# Designing a nanobody against GbpR

Target, the HTH-type transcriptional regulator GbpR from Alphaproteobacteria (possibly a single domain): MKLEEKHLAQLAAVVDAGGVTAGAARLGLSQPAVSRTLSALEIRVGEPLFRPGRRPLEPTLIGAQLAHHGRVILEASRQASETVAKFRAGSVGTIRIAGVPFFMDAFISVMIGEF

Starting nanobody, numbered sequentially like the target: EVQLVESGGGLVQAGDSLRLSCTASGRTSGIETMAWFRQAPGKEREFVSVIGLRFGYTDYADSVRGRFSISADSAKNTVYLQMNSLKPEDTAVYYCAVSEIPYYGGTLDPDDVDHWGQGTQVTVSS

Predicted complex (target, then binder):
């Protein structure tokens, strides 16, 4: 059985927000799209991910355990985005008196393979 | 291709109870969610209650919470609304609604309803 990483991330957002509408909003997705994702995940797991009749929305034990894995995925994605942002800031900034623009230009050219 | 038939409406006194039912027929295999809405004269149609058919998730409008109870018989494609402690303010046409979107809590947006029933009148006199 393979569980989709993006489904687990959506589960985590719903659990952390306490509802599908709020979880979907945090991810920039529609509530119907997230509901369909949760349904697909429940079908693959073969177990309910949320306790019936609970308000606010409360996960089952397996729902909470899978949400934990979804949180790890969301954090890894956030860290990857930060890595790109730090790389771009270094690429455009003037760093030191000894760090002449020539060296930065040569580095950038090698990085993108322009010759 | 999906037909919804509501029943159980009528005229009652404040404090009475009624039980509505709605049966879906035709191409029903994709139905994931069943719900009740209502429309009073001169007002917009409003959400009353919803049930998800797979795991029985439910919710209610705050105005009926504690007085109304939704249940379903998935084998009969039928949803029920038990309405207790009825008030004149509950007077409305009650509509059955179905959706193919799986339900995980909150209200059902009317724009997400795939099929509506014809409605059944509930009148509560003082």

All structures here are computed, and each binding outcome is a prediction from a modeled interface, not a measurement.

## 1. Position 104

Substituting Y to E at position 104, in CDR3, is predicted to be severely damaging. The tyrosine lies against target V20, S35, L38, S39, E42 and F50, and hydrogen bonds to E42 and the S39 backbone. The variant has no reliable pose, probably because glutamate removes the ring and brings negative charge near target E42.

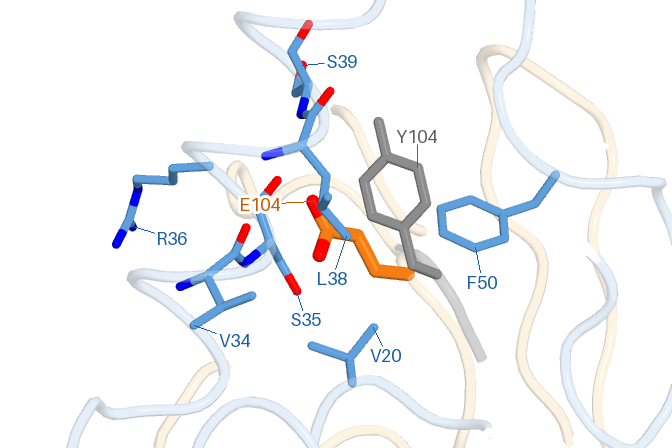
Y to E at position 104, overlaid on the earlier pose near target V20, L38 and F50, with the old side chain gray, the new one orange and target residues blue. In every panel, a dashed line is a polar contact in that particular model; only those that persist from model to model count as bonds in the text.

## 2. Position 55

Changing F to W at position 55, in CDR2, is predicted to be neutral. Tryptophan keeps phenylalanine's packing against target E42 and P48, reaches E47 and hydrogen bonds to E42. However, binder Y57 loses contact with target R51, which may offset the gains. The starting sequence remains the working design.

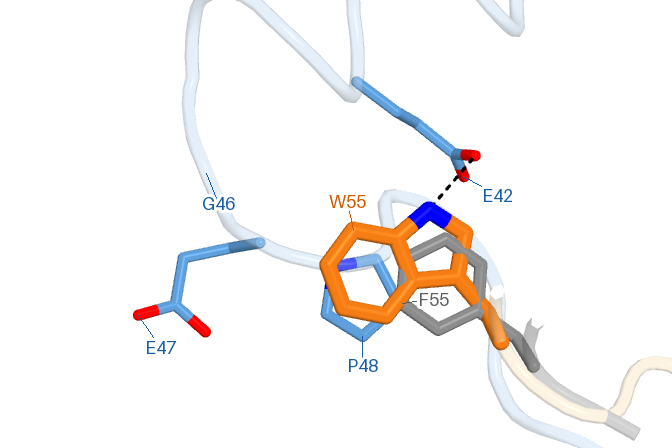
F to W at position 55, beside target E42, E47 and P48.

## 3. Positions 54, 102 and 104

Together, R to L at position 54, P to Y at 102 and Y to W at 104 are expected to reduce affinity sharply. No dependable pose emerges. Leucine cannot make arginine's hydrogen bond to target S39, and the larger CDR3 rings may crowd the helix bearing that serine, but their effects cannot be separated.

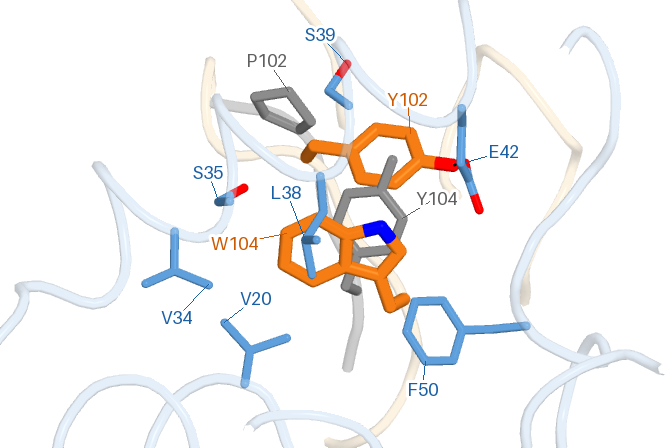
Y to W at position 104 and P to Y at 102, near target S35, L38, S39 and E42.

## 4. Positions 57, 101 and 102

The variant with Y to W at position 57, I to T at 101 and P to L at 102 is a far poorer predicted binder. Its placement is uncertain, and any of the substitutions could be responsible. Originally, binder Y57 hydrogen bonds to target E42 and the F50 backbone, I101 rests on target P32, and P102 sits against target R36 and S39.

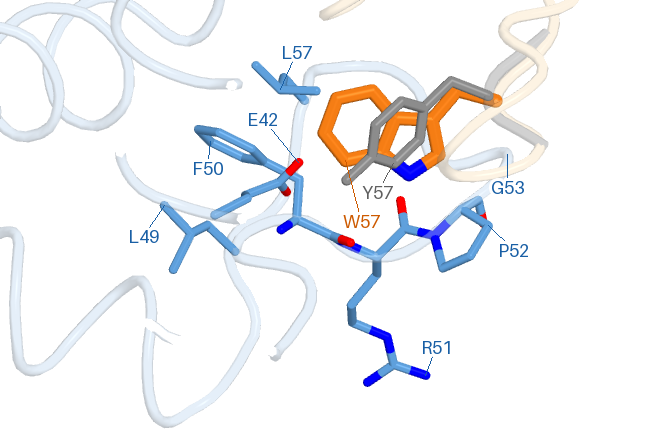
Y to W at position 57, overlaid on the earlier pose near target E42, F50, R51 and P52.

## 5. Positions 55, 56 and 104

Combining F to Y at position 55, G to M at 56 and Y to N at 104 is predicted to be strongly deleterious. The model finds no convincing complex. Methionine adds bulk where glycine only grazes target P52, while asparagine is probably too small to cover the tyrosine's site. No substitution can be blamed individually.

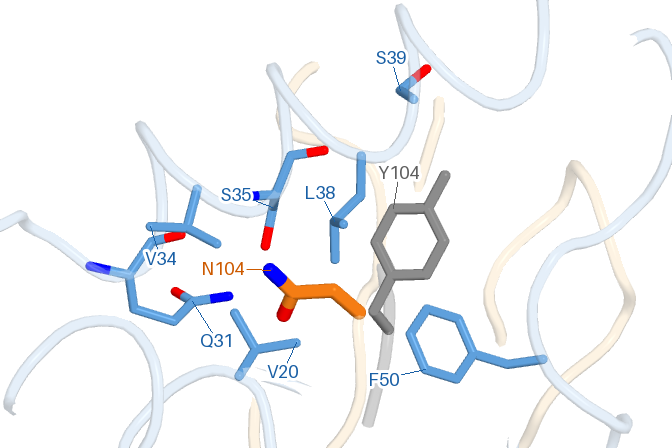
Y to N at position 104, overlaid on the earlier pose near target V20, L38 and F50.

## 6. Position 102

Replacing P with R at position 102 is predicted to weaken binding greatly. Proline fits against target R36 and S39, whereas the arginine variant cannot be placed reliably. A long cation beside target R36 may be repelled, and losing proline's constrained backbone may also loosen CDR3.

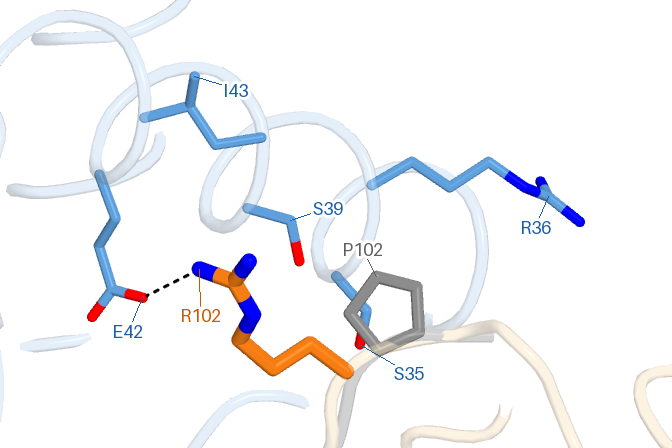
P to R at position 102, near target R36, S39 and E42.

## 7. Position 55

An F to T substitution at position 55 is expected to enhance affinity. Packing against target E42 and P48 gives way to a hydrogen bond between the backbones of T55 and target G53. Binder R54 gains a salt bridge with target E42. Binder Y57 trades its hydrogen bonds to target E42 and F50 for one to the R51 backbone, and shifts its packing from R51 to G53.

The smaller side chain seems to let CDR2 settle differently. This variant becomes the working design.

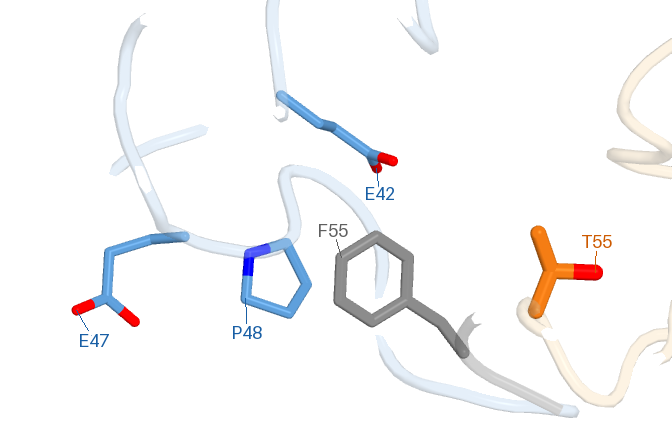
F to T at position 55, near target E42, E47 and P48.

## 8. Positions 57, 100 and 107

Introducing Y to D at position 57, E to D at 100 and T to D at 107 is predicted to be advantageous. Binder D57 exchanges tyrosine's contacts along the target loop for a salt bridge with target R55. Binder D100 forms a salt bridge with target R36, which glutamate only brushed. Position 107 makes no lasting contact either way, and binder P102 loses a backbone hydrogen bond to target S35.

Pairing acids with arginines plausibly explains the gain, though no substitution is isolated. All three are carried forward.

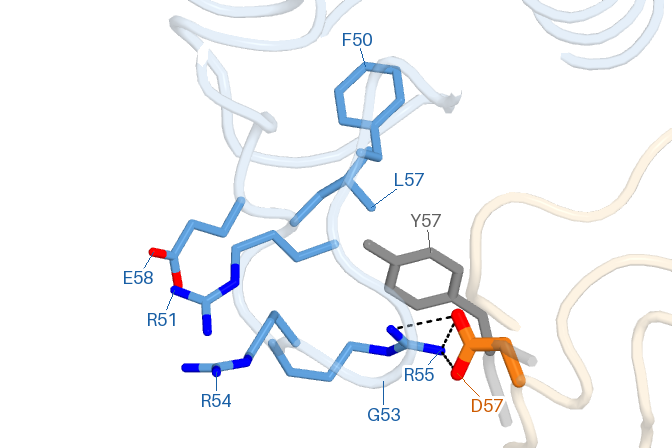
Y to D at position 57, near target F50, R51, G53 and R55.

## 9. Position 102

With P to F at position 102, the nanobody is a much poorer predicted binder. Proline nestles against target S35, R36 and S39, and the variant has no trustworthy pose. Since uncharged phenylalanine fares as badly as arginine, size or backbone shape is a likelier common cause than charge.

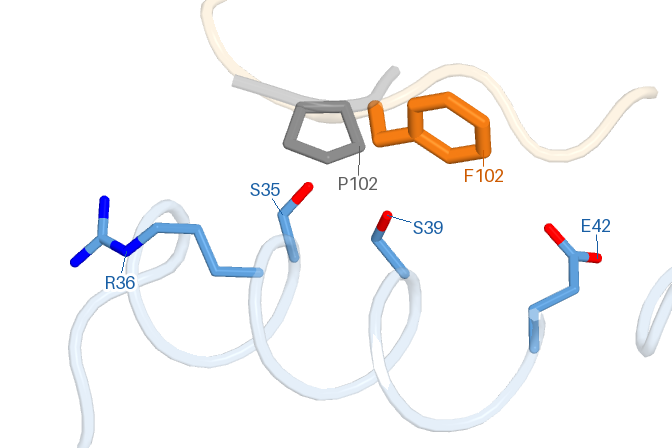
P to F at position 102, near target S35, R36 and S39.

## 10. Positions 54, 55 and 104

Substituting R to K at position 54, T to V at 55 and Y to R at 104 is predicted to be highly damaging. The binding mode is unresolved. Lysine keeps the charge but may not bridge target S39 and E42 as arginine does, and position 104 loses its ring. Binder T55 has little contact to lose, although the combination leaves the cause open.

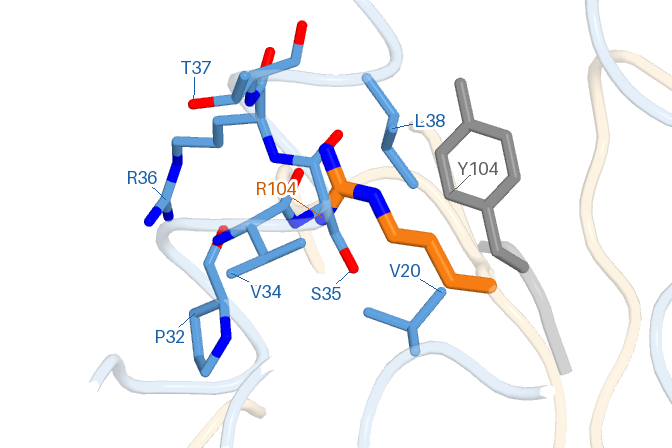
Y to R at position 104, overlaid on the earlier pose near target V20, S35 and L38.

## 11. Position 58

The change from T to K at position 58, in CDR2, is predicted to be tolerated, with no clear gain. Both residues hydrogen bond to target R55 through their own backbone, an interaction that needs no particular side chain. The working design keeps threonine.

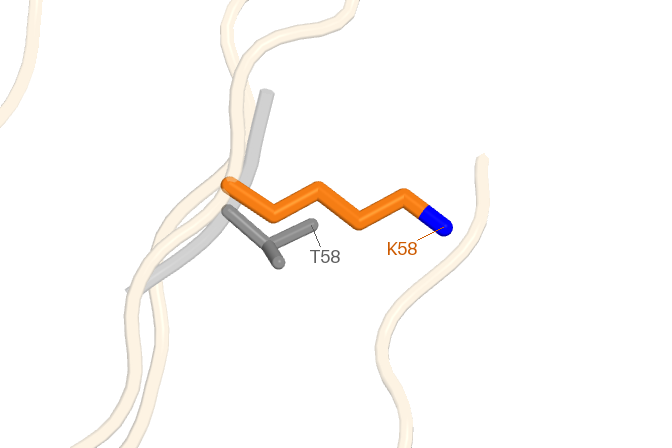
T to K at position 58, with no target residue close enough to be drawn.

## 12. Position 58

Changing T to Y at position 58 is predicted to strengthen binding. Tyrosine retains the backbone hydrogen bond to target R55 and adds packing against target G53, where the lack of a side chain may let a flat ring approach. Elsewhere, binder R54 gains packing against target S39, and the D100 backbone hydrogen bonds to target R36. Y58 joins the working design.

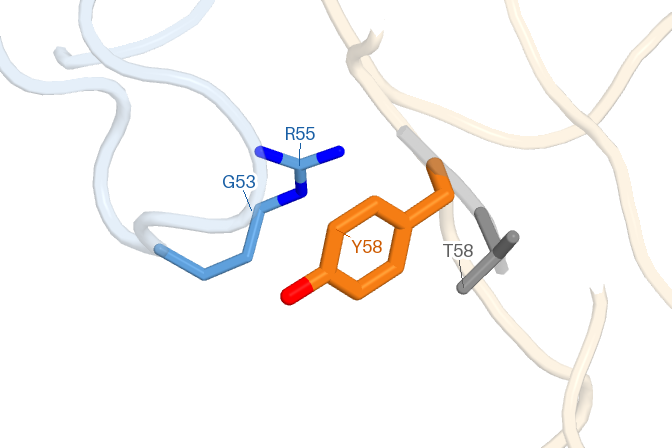
T to Y at position 58, beside target G53 and R55.

## 13. Position 57

Replacing D with A at position 57 is expected to reduce affinity. Aspartate contacts target P52, hydrogen bonds to the G53 backbone and pairs with R55, while alanine merely skims the loop. Binder Y58 and D100 also lose their backbone hydrogen bonds, though P102 regains its own. The carboxylate appears to anchor this region, and D57 stays.

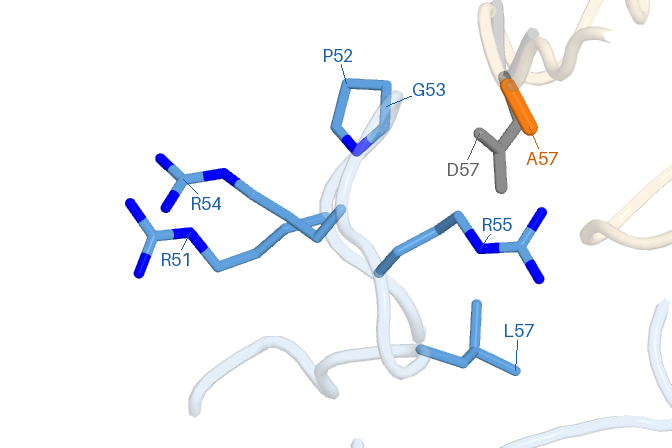
D to A at position 57, near target P52, G53 and R55.

## 14. Position 101

An I to L substitution at position 101 is predicted to be deleterious. Leucine keeps the contact with target P32 and also reaches R36. However, binder D100 loses its backbone hydrogen bond to that arginine, and binder R54 loses its packing against target S39. Isoleucine's branching near the backbone may position the loop better, and it is retained.

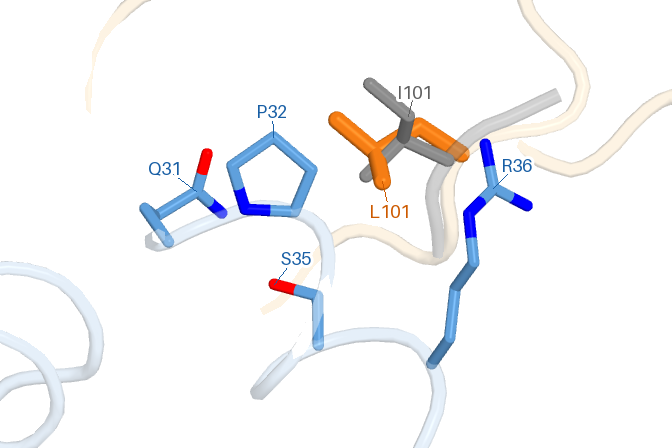
I to L at position 101, near target P32 and R36.

## 15. Position 104

Made in the current working design, Y to E at position 104 is predicted to weaken binding drastically. Once more, no reliable pose forms. The gains elsewhere apparently cannot replace tyrosine's packing against target V20, L38 and F50 or its hydrogen bonds to S39 and E42.

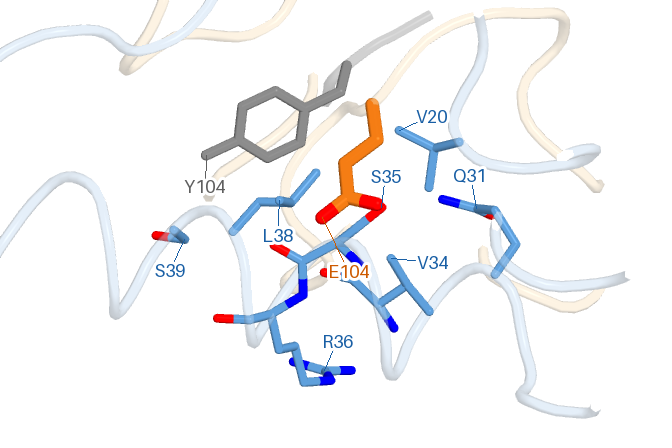
Y to E at position 104, overlaid on the earlier pose near target V20, L38 and S39.

## 16. Position 58

The variant with Y to R at position 58 is a poorer predicted binder. The backbone hydrogen bond to target R55 survives, but the packing against target G53 disappears. Because lysine matched threonine here, the missing ring is a likelier explanation than the positive charge. Y58 stays.

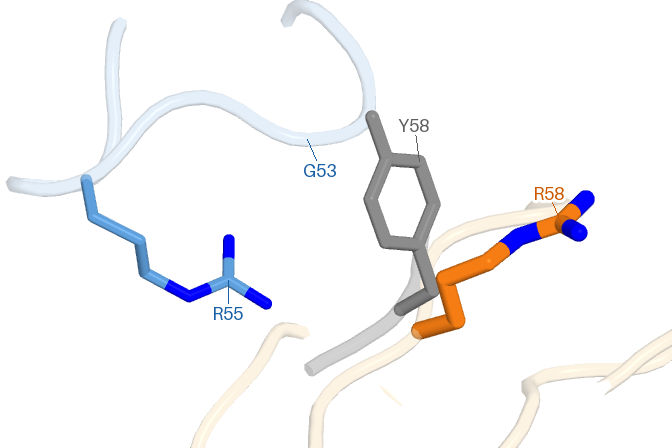
Y to R at position 58, beside target G53 and R55.

## 17. Positions 55, 101 and 104

Jointly, T to V at position 55, I to T at 101 and Y to K at 104 are expected to reduce affinity steeply. No credible pose is found. Threonine offers target P32 less nonpolar surface, and lysine is unlikely to fill the tyrosine's site. The loss resembles that of every other variant lacking Y104, but cannot be assigned to one substitution.

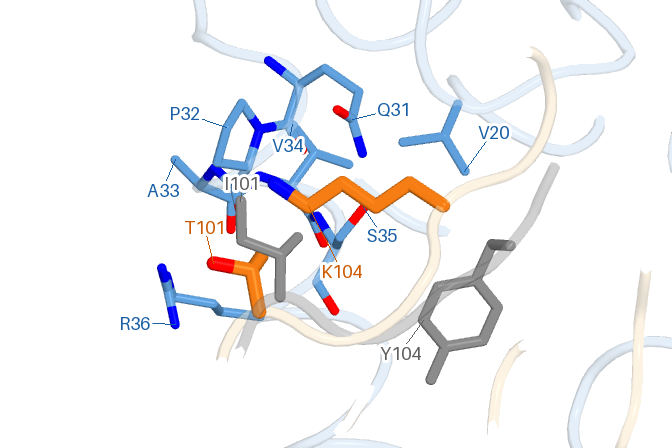
Y to K at position 104 and I to T at 101, overlaid on the earlier pose near target V20, P32 and S35.

## What the target wants

The best design overall is variant 12: EVQLVESGGGLVQAGDSLRLSCTASGRTSGIETMAWFRQAPGKEREFVSVIGLRTGDYDYADSVRGRFSISADSAKNTVYLQMNSLKPEDTAVYYCAVSDIPYYGGDLDPDDVDHWGQGTQVTVSS

It carries T55, D57, Y58, D100 and D107, has a confidently modeled interface, and is a far better predicted binder than the start.

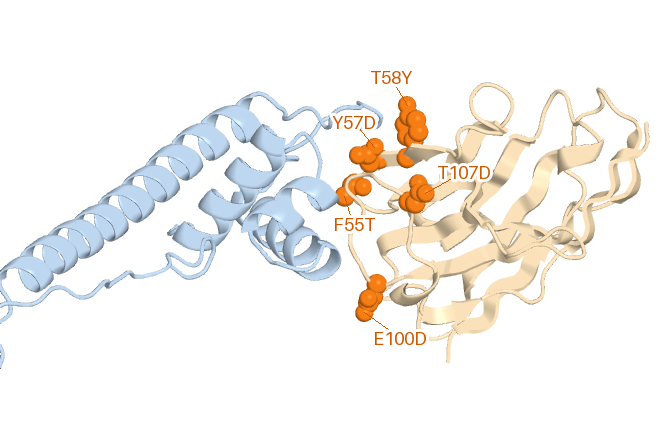
The final complex, with the target pale blue, the binder pale orange and side chains that differ from the start as orange spheres.

In CDR3, the predictions favor tyrosine at 104, whose ring covers target V20, L38 and F50 while the residue hydrogen bonds to S39 and E42. They also favor compact proline at 102 against the target helix, and isoleucine at 101 on target P32.

Around this core, the modeled interface matches charges. Binder D57 and D59 pair with target R55, binder D100 with target R36, and binder R54 with target E42. Of these, only D57 is tested alone. In CDR2, the predictions prefer small threonine to an aromatic ring at 55, and tyrosine at 58 against target G53.

They argue against replacing Y104, adding bulk at 102, swapping isoleucine for leucine at 101, or giving up the acid at 57 or the ring at 58.